User: Which surface of the target does this nanobody cover? The target is an RNA-binding S4 domain-containing protein from Synechococcaceae, possibly just one domain of it.

Target sequence: MSAPPLELGLFLKWVAAVDTGGQAKLIIQDGQVLLNGVVETRRRKKLTLGDRITWRGRTWVVGDPLS

Starting nanobody: QVQLVESGGGLVQAGGSLRLSCAASGRTSSINAMGWFRQAPGKEREFVAAIILRSGGTYYADSVKGRFTISRDNAKNTVYLQMNSLKPEDTAVYYCAALVILPSGGGYRIYFYWGQGTQVTVSS

Predicted complex (target, then binder):
């Protein structure tokens, strides 16, 4: 099993350099983020292996940290 | 693969200081950012601080700005969290984390590694 679940809001904080969970929360709740091609509005949505996150034209895929 | 080991946790009185360390090993040249999260009992894990290894840029949660400083040791793949003016609400398990971002086709793959955690307890 991989590391503890990475929530969508935490992911955005690290990758997008947003400095608060409030900013990440607003971005997600406004419908700006796609998860696997579908708008995701829940900031606490847990990411799993193979998930694709798209925001502002950038796409990230969650890889297996053990590979 | 990246392994992270935290140290430096303990019991301290309010107003005191502690310094946490996180040593990274394995494919450390692939690490784009390192940081700290914490989880108090009955609460969700929350972001504390991060450092972007290439630029040295730092980011902090509002609750710790001015009190906590994240830094790195360029020679040892180690990051530190200096925690000053500690308060009882800082009591938590502190987790080191590392983010690896690799190009993959027309996008990116991300890998997120966690340490085992180190307990910080701040008594009043």
């Amino acid at each position: 099993m991989s590391a503890p679940p990475l929530e969508l809001g935490l992911f955005l904080k690290w990758v997008a350099a947003v400095d608060t969970g409030g900013q990440a929360k607003l971005i997600i709740q406004d419908g700006q983020v796609l998860l696997n091609g579908v708008v995701e509005t829940r900031r606490r949505k847990k990411l799993t292996l193979g998930d694709r996150i798209t925001w502002r034209g950038r796409t990230w895929v969650v890889g297996d940290p053990l590979s | 693969q990246v392994q992270l080991v935290e140290s430096g946790g303990g019991l301290v009185q309010a107003g005191g200081s502690l310094r946490l360390s996180c040593a990274a090993s394995g494919r450390t040249s692939s690490i784009n950012a390192m940081g700290w999260f914490r989880q108090a009992p009955g609460k969700e894990r929350e972001f504390v601080a991060a450092i972007i290894l290439r630029s040295g840029g730092t980011y902090y949660a509002d609750s710790v700005k001015g009190r906590f400083t994240i830094s790195r040791d360029n020679a040892k793949n180690t990051v530190y969290l200096q925690m000053n003016s500690l308060k009882p609400e800082d009591t938590a398990v502190y987790y080191c984390a590392a983010l690896v971002i690799l190009p993959s086709g027309g996008g990116y793959r991300i890998y997120f590694y966690w340490g085992q955690g180190t307990q910080v307890t701040v008594s009043s």

Reply: It covers a helix containing target L10, F11 and W14, the strand from R58 to V62, and loops near both ends of the chain. Numbering is sequential along each chain, not an antibody scheme. None of these binders has been made or assayed, so every structure and binding effect is a prediction. Each candidate adds mutations to the template, the best design so far, and is compared with it.

User: What does I110R in the binder's CDR3 do?

Reply: I110R ranks lower, so the template stays. The isoleucine lies against target F11, W60 and V62, while its backbone hydrogen-bonds to target V61 and G63. With arginine, the complex cannot be modelled reliably. A likely reason is the cost of burying a charge among nonpolar side chains.

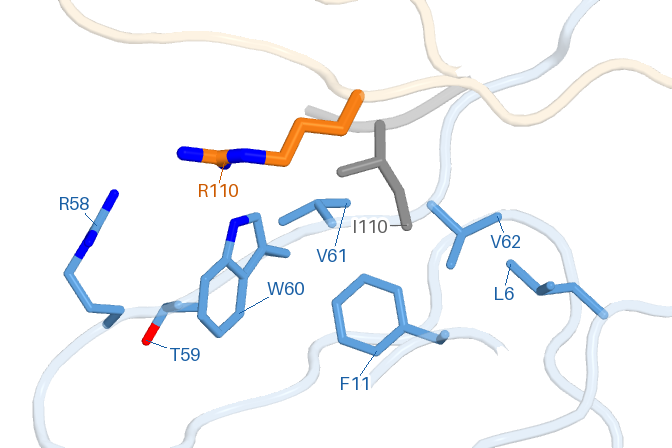
I110R overlaid on the earlier pose near target F11, W60 and V62, with the old side chain gray, the new one orange and target residues blue. Throughout, dashed lines are the polar contacts of just the one model drawn; the text follows the consensus of the predictions, so the two can differ.

User: And L99D+Y111A, both in CDR3?

Reply: L99D+Y111A ranks about level and is not kept. Like the leucine, binder D99 touches target W14, and it adds a hydrogen bond there. A111 gives up the tyrosine's contacts with target G63 and D64, while binder Q1 loses target L66 and binder A33 loses target W14. Gains and losses may cancel.

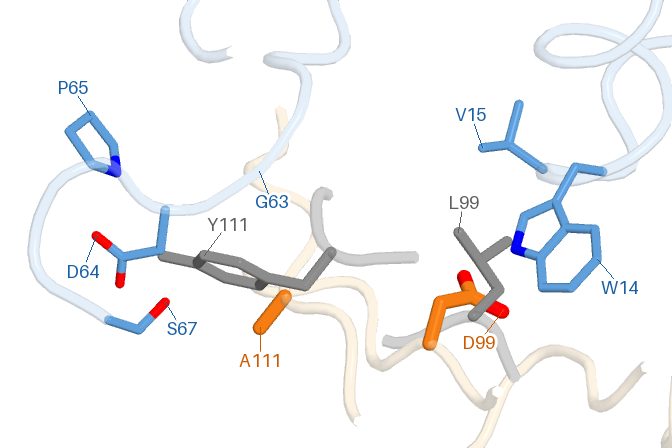
L99D+Y111A beside target W14, V15, G63 and D64.

User: What about G35P in CDR1?

Reply: G35P leaves the ranking essentially unchanged, and the template stands. Glycine only grazes target W14, whereas the proline ring rests against it. Binder I52 also reaches that tryptophan and the framework gains contacts at the target's N-terminus, but binder A33 and Q1 lose theirs. The contacts shift without a net benefit.

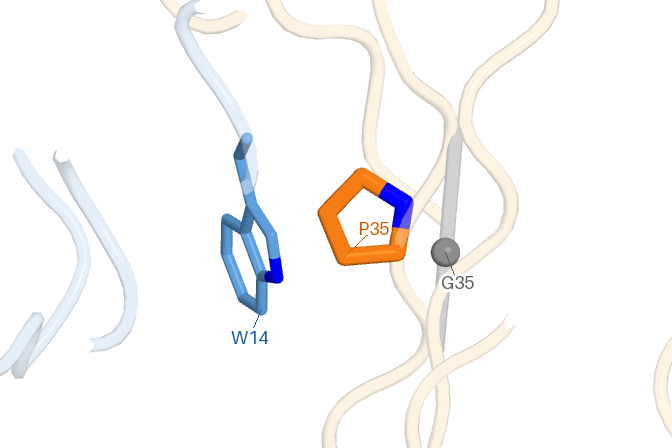
G35P beside target W14, with the old binder overlaid on the new pose.

User: How does Y108D+I110M fare in CDR3?

Reply: Y108D+I110M is predicted to bind about as well, and is set aside. Binder D108 loses the tyrosine's contacts with target R58 and W60 but retains the backbone hydrogen bonds to T59 and V61. M110 keeps its own backbone bonds and still meets target F11 and W60, though not V62. Preserved strand pairing and a nonpolar residue at 110 may explain the tolerance.

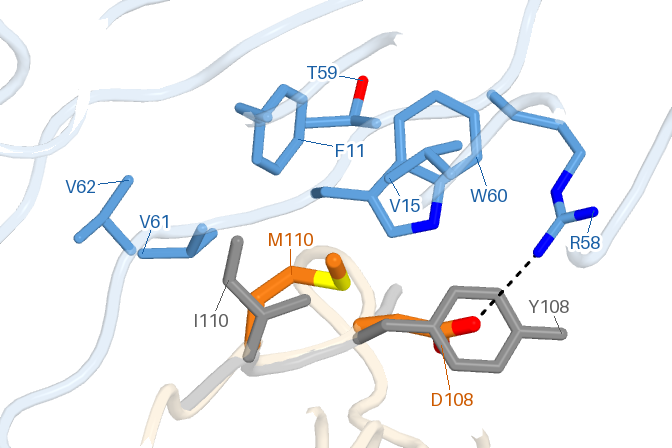
Y108D+I110M near target F11 and the strand from R58 to V62.

User: What happens with A50G+Y111L?

Reply: A50G+Y111L makes no real difference to the ranking and is not adopted. In CDR2, removing the alanine's methyl group ends its contact with target W14. In CDR3, leucine covers target G63 and D64 as tyrosine does, and adds P65. One mutation could be offsetting the other.

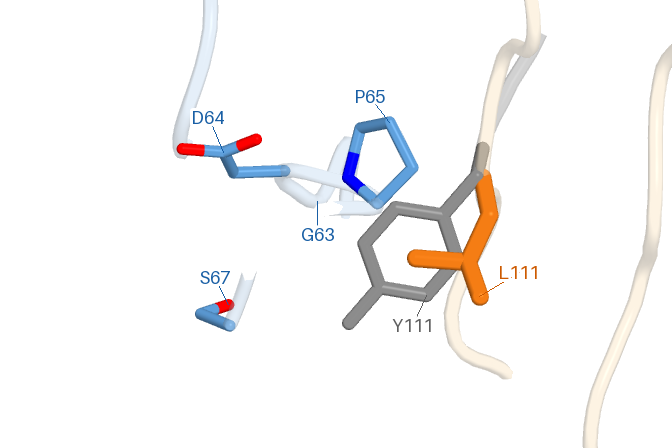
Y111L beside target G63, D64 and P65.

User: And G57I in CDR2?

Reply: G57I ranks higher and becomes the template. Neither glycine nor isoleucine makes a lasting target contact here. Elsewhere, binder L99 gains target V15 and binder Q1 loses target L66. Replacing a flexible glycine might steady the loop, but the contacts don't establish a cause.

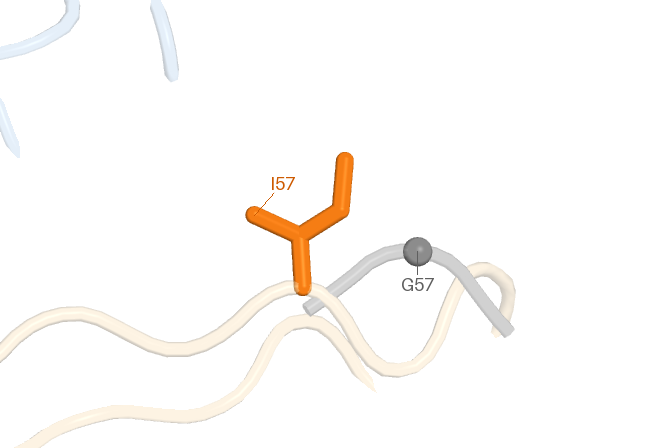
G57I, with no target residue close enough to be drawn.

User: What does I110K do on this template?

Reply: I110K ranks far lower and is dropped. Isoleucine sits among target F11, W60 and V62, whereas lysine yields no trustworthy model of the complex. As with arginine, the inference is that this greasy patch has little to offer a positive charge.

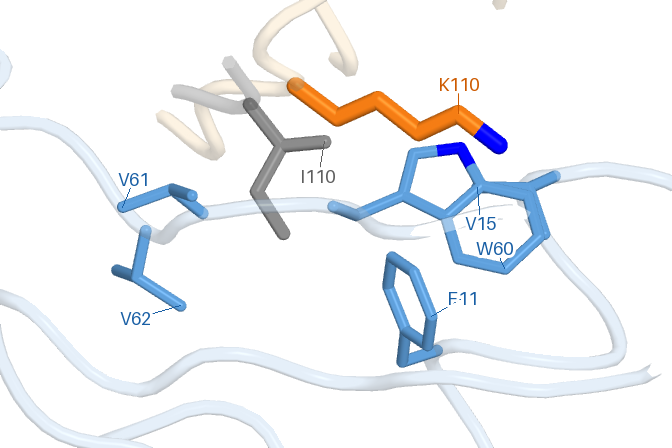
I110K overlaid on the earlier pose near target F11, V15, W60 and V62.

User: How about Y108I?

Reply: Y108I is predicted to bind worse, so tyrosine stays. It touches target W60 and pairs its backbone with T59 and V61, while the isoleucine version has an uncertain placement. Since aspartate is tolerated in an earlier pair, losing the ring seems an insufficient explanation. Branching next to the backbone may fit poorly here, though that is a guess.

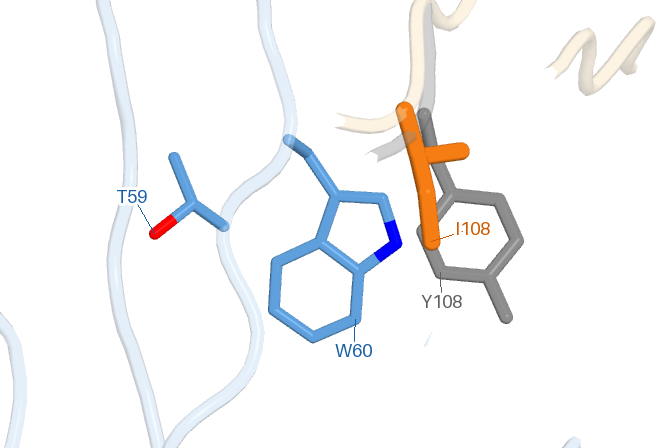
Y108I beside target T59 and W60.

User: What comes of A98Y+I101L in CDR3?

Reply: A98Y+I101L ranks lower and is discarded. In the template, binder A98 has no consistent target contact and I101 leans on target V15. The candidate's binding geometry is unresolved. A bulky tyrosine could disturb the base of the loop, or leucine could suit V15 less well, but the two effects cannot be separated.

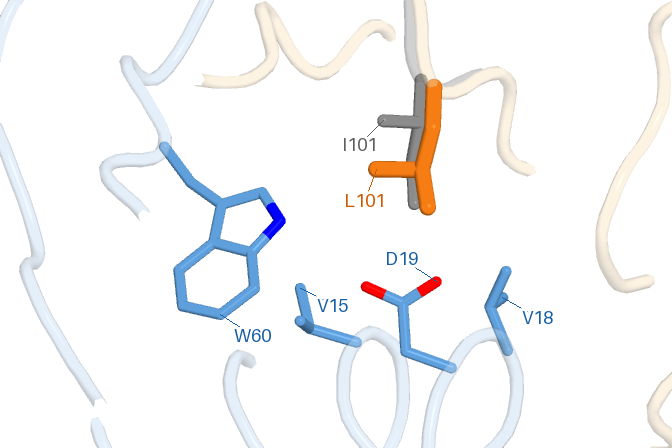
I101L near target V15, V18, D19 and W60.

User: And Y108G?

Reply: Y108G ranks much the same, leaving the template in place. Glycine loses the ring's contact with target W60 yet keeps the backbone hydrogen bonds to T59 and V61. Binder I57 gains target D19, and binder I110 trades target V62 for V15. This suggests that position 108 contributes mainly through its backbone.

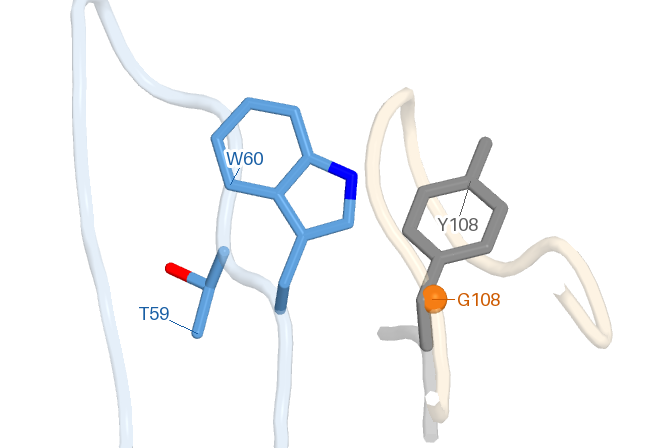
Y108G beside target T59 and W60.

User: What does A50L do in CDR2?

Reply: A50L is predicted to bind better and is carried forward with G57I. Both alanine and leucine touch target W14, but the larger side chain probably fills the space beside the indole ring more fully. Binder I52 now meets target A16, binder Y59 hydrogen-bonds to the backbone of target V18, and framework F37 reaches target P5.

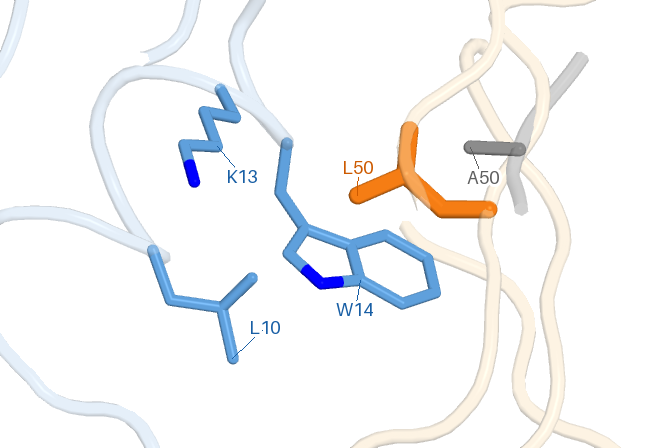
A50L near target L10, K13 and W14.

User: And I52W, in the same loop?

Reply: With I52W the design ranks much lower, so isoleucine remains. It rests against target A16, just past the helix, while tryptophan leaves no dependable prediction of how the proteins meet. The large, rigid ring may be too much for that space.

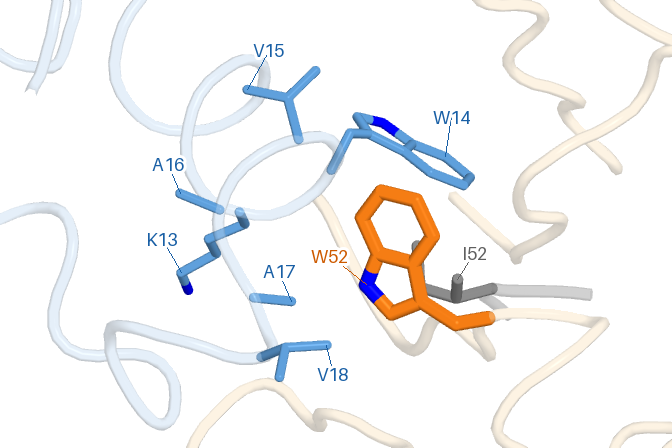
I52W beside the target stretch from K13 to V18.

User: What about Y108R?

Reply: Y108R ranks on a par with the template and is not taken up. Arginine keeps the backbone bonds to target T59 and V61 and the contact with W60, and also lies along R58. Binder Y111 and Y113 lose contacts around target P65 and L66. Again, position 108 appears to accept very different side chains when the pairing survives.

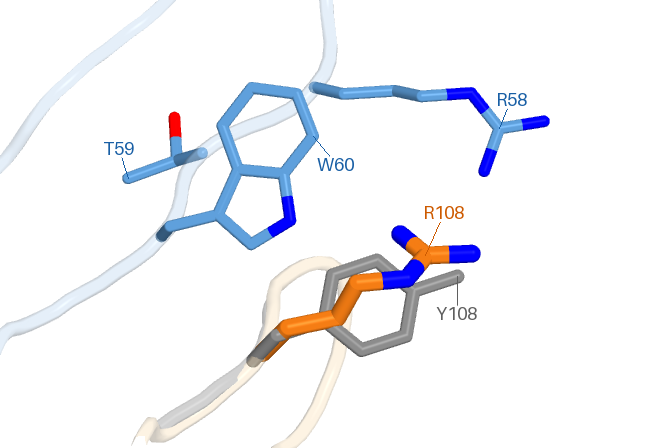
Y108R beside target R58, T59 and W60.

User: How does L50W+A97Y turn out?

Reply: L50W+A97Y is predicted to bind far worse, and neither mutation is kept. Binder W50 still touches target W14. At the base of CDR3, A97 only brushes that tryptophan, whereas Y97 meets target P4. Framework F37 and F47 both lose W14, so the added bulk plausibly crowds it away from them. Either mutation, or both, could be responsible.

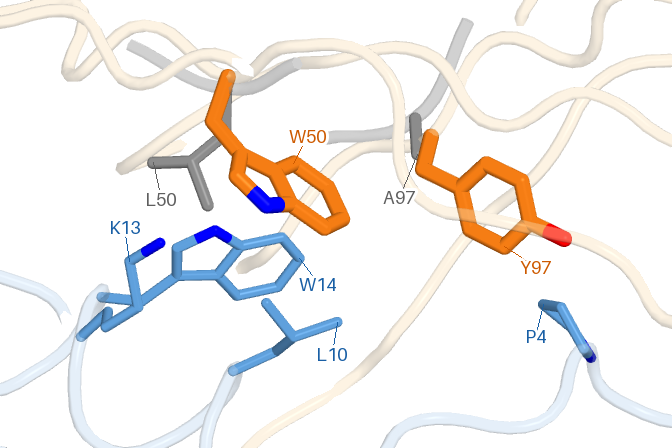
L50W+A97Y near target P4, L10, K13 and W14.

User: And R109K+Y111S in CDR3?

Reply: R109K+Y111S ranks far below the template, which stays. Binder R109 lies against target V61 and Y111 spans target G63 to L66, but lysine and serine only skim that stretch. Binder F47 also loses target W14, and Y59 loses a hydrogen bond to target T20. Alanine at 111 is tolerated in an earlier pair, so a smaller side chain there is not a sufficient explanation.

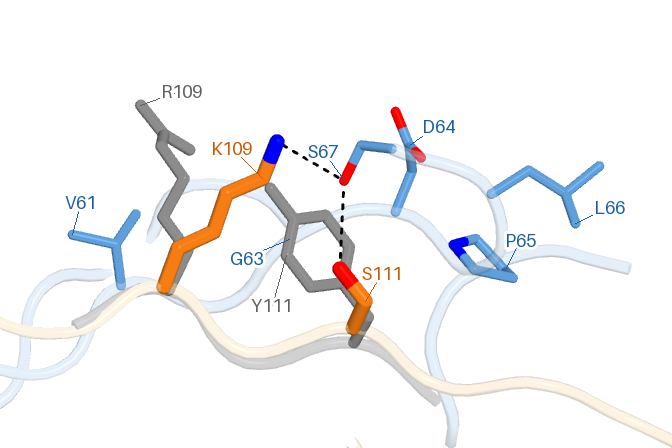
R109K+Y111S beside target V61 and the loop from G63 to S67.

User: What does L50G do?

Reply: L50G ranks far lower, so leucine is retained. Glycine hardly reaches target W14. Binder I52 moves from target A16 to W14, and Y59 loses its hydrogen bonds to the backbone of target V18 and T20. Leucine seems to support this whole CDR2 arrangement. The earlier, neutral A50G+Y111L removes only a methyl group at 50, from a design with less to lose there.

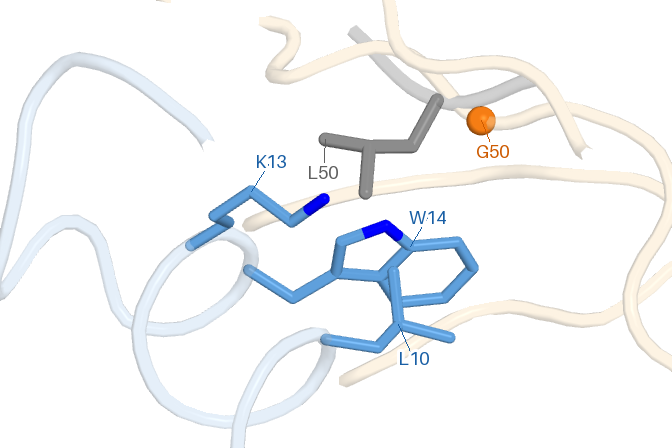
L50G near target L10, K13 and W14.

User: What about G107I+I110V in CDR3?

Reply: G107I+I110V ranks higher and becomes the template. Binder I107 settles against target T59, which glycine scarcely contacts. V110 loses target V62 but keeps F11, V15 and W60, along with the backbone bonds to V61 and G63. Binder R109 and Y113 lose target V61 and L66, respectively. Both new residues favor extended strands, which may help the pairing, but neither can be credited alone.

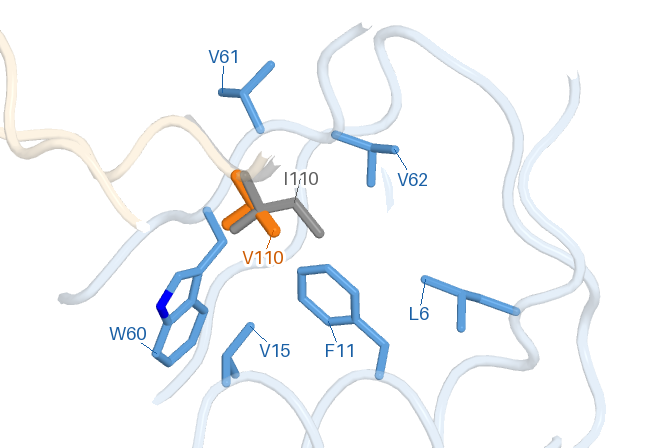
I110V near target F11, V15, W60 and V62.

User: Which design is best overall?

Reply: The one carrying A50L+G57I+G107I+I110V. It ranks far higher than the starting nanobody, and its interface is predicted with confidence.

Final sequence: QVQLVESGGGLVQAGGSLRLSCAASGRTSSINAMGWFRQAPGKEREFVALIILRSGITYYADSVKGRFTISRDNAKNTVYLQMNSLKPEDTAVYYCAALVILPSGGIYRVYFYWGQGTQVTVSS

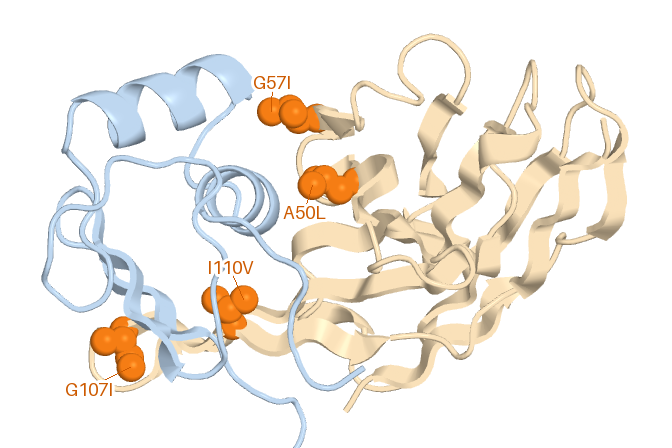
The final complex, with the target pale blue, the binder pale orange and side chains that differ from the start as orange spheres.

User: So what does this target want from a binder?

Reply: The predictions favor a close, nonpolar enclosure for target W14, formed by binder A33, F37, F47, L50, L99 and F112. A medium side chain such as leucine suits position 50. Nearby, they favor isoleucine at 57, though for unclear reasons, and I52 against target A16, with Y59 hydrogen-bonding to the target backbone from V18 to T20.

They also favor CDR3 pairing with the target strand through the backbones of 108 and 110. Position 108 accepts varied side chains, though isoleucine fares worse. Position 110 calls for a nonpolar one facing target F11, V15 and W60, and valine there ranks best in combination with I107.

The changes to avoid are a positive charge at 110, tryptophan at 52 and stripping L50 back to glycine. The pairs L50W+A97Y, A98Y+I101L and R109K+Y111S are also disfavored, without showing which member is at fault.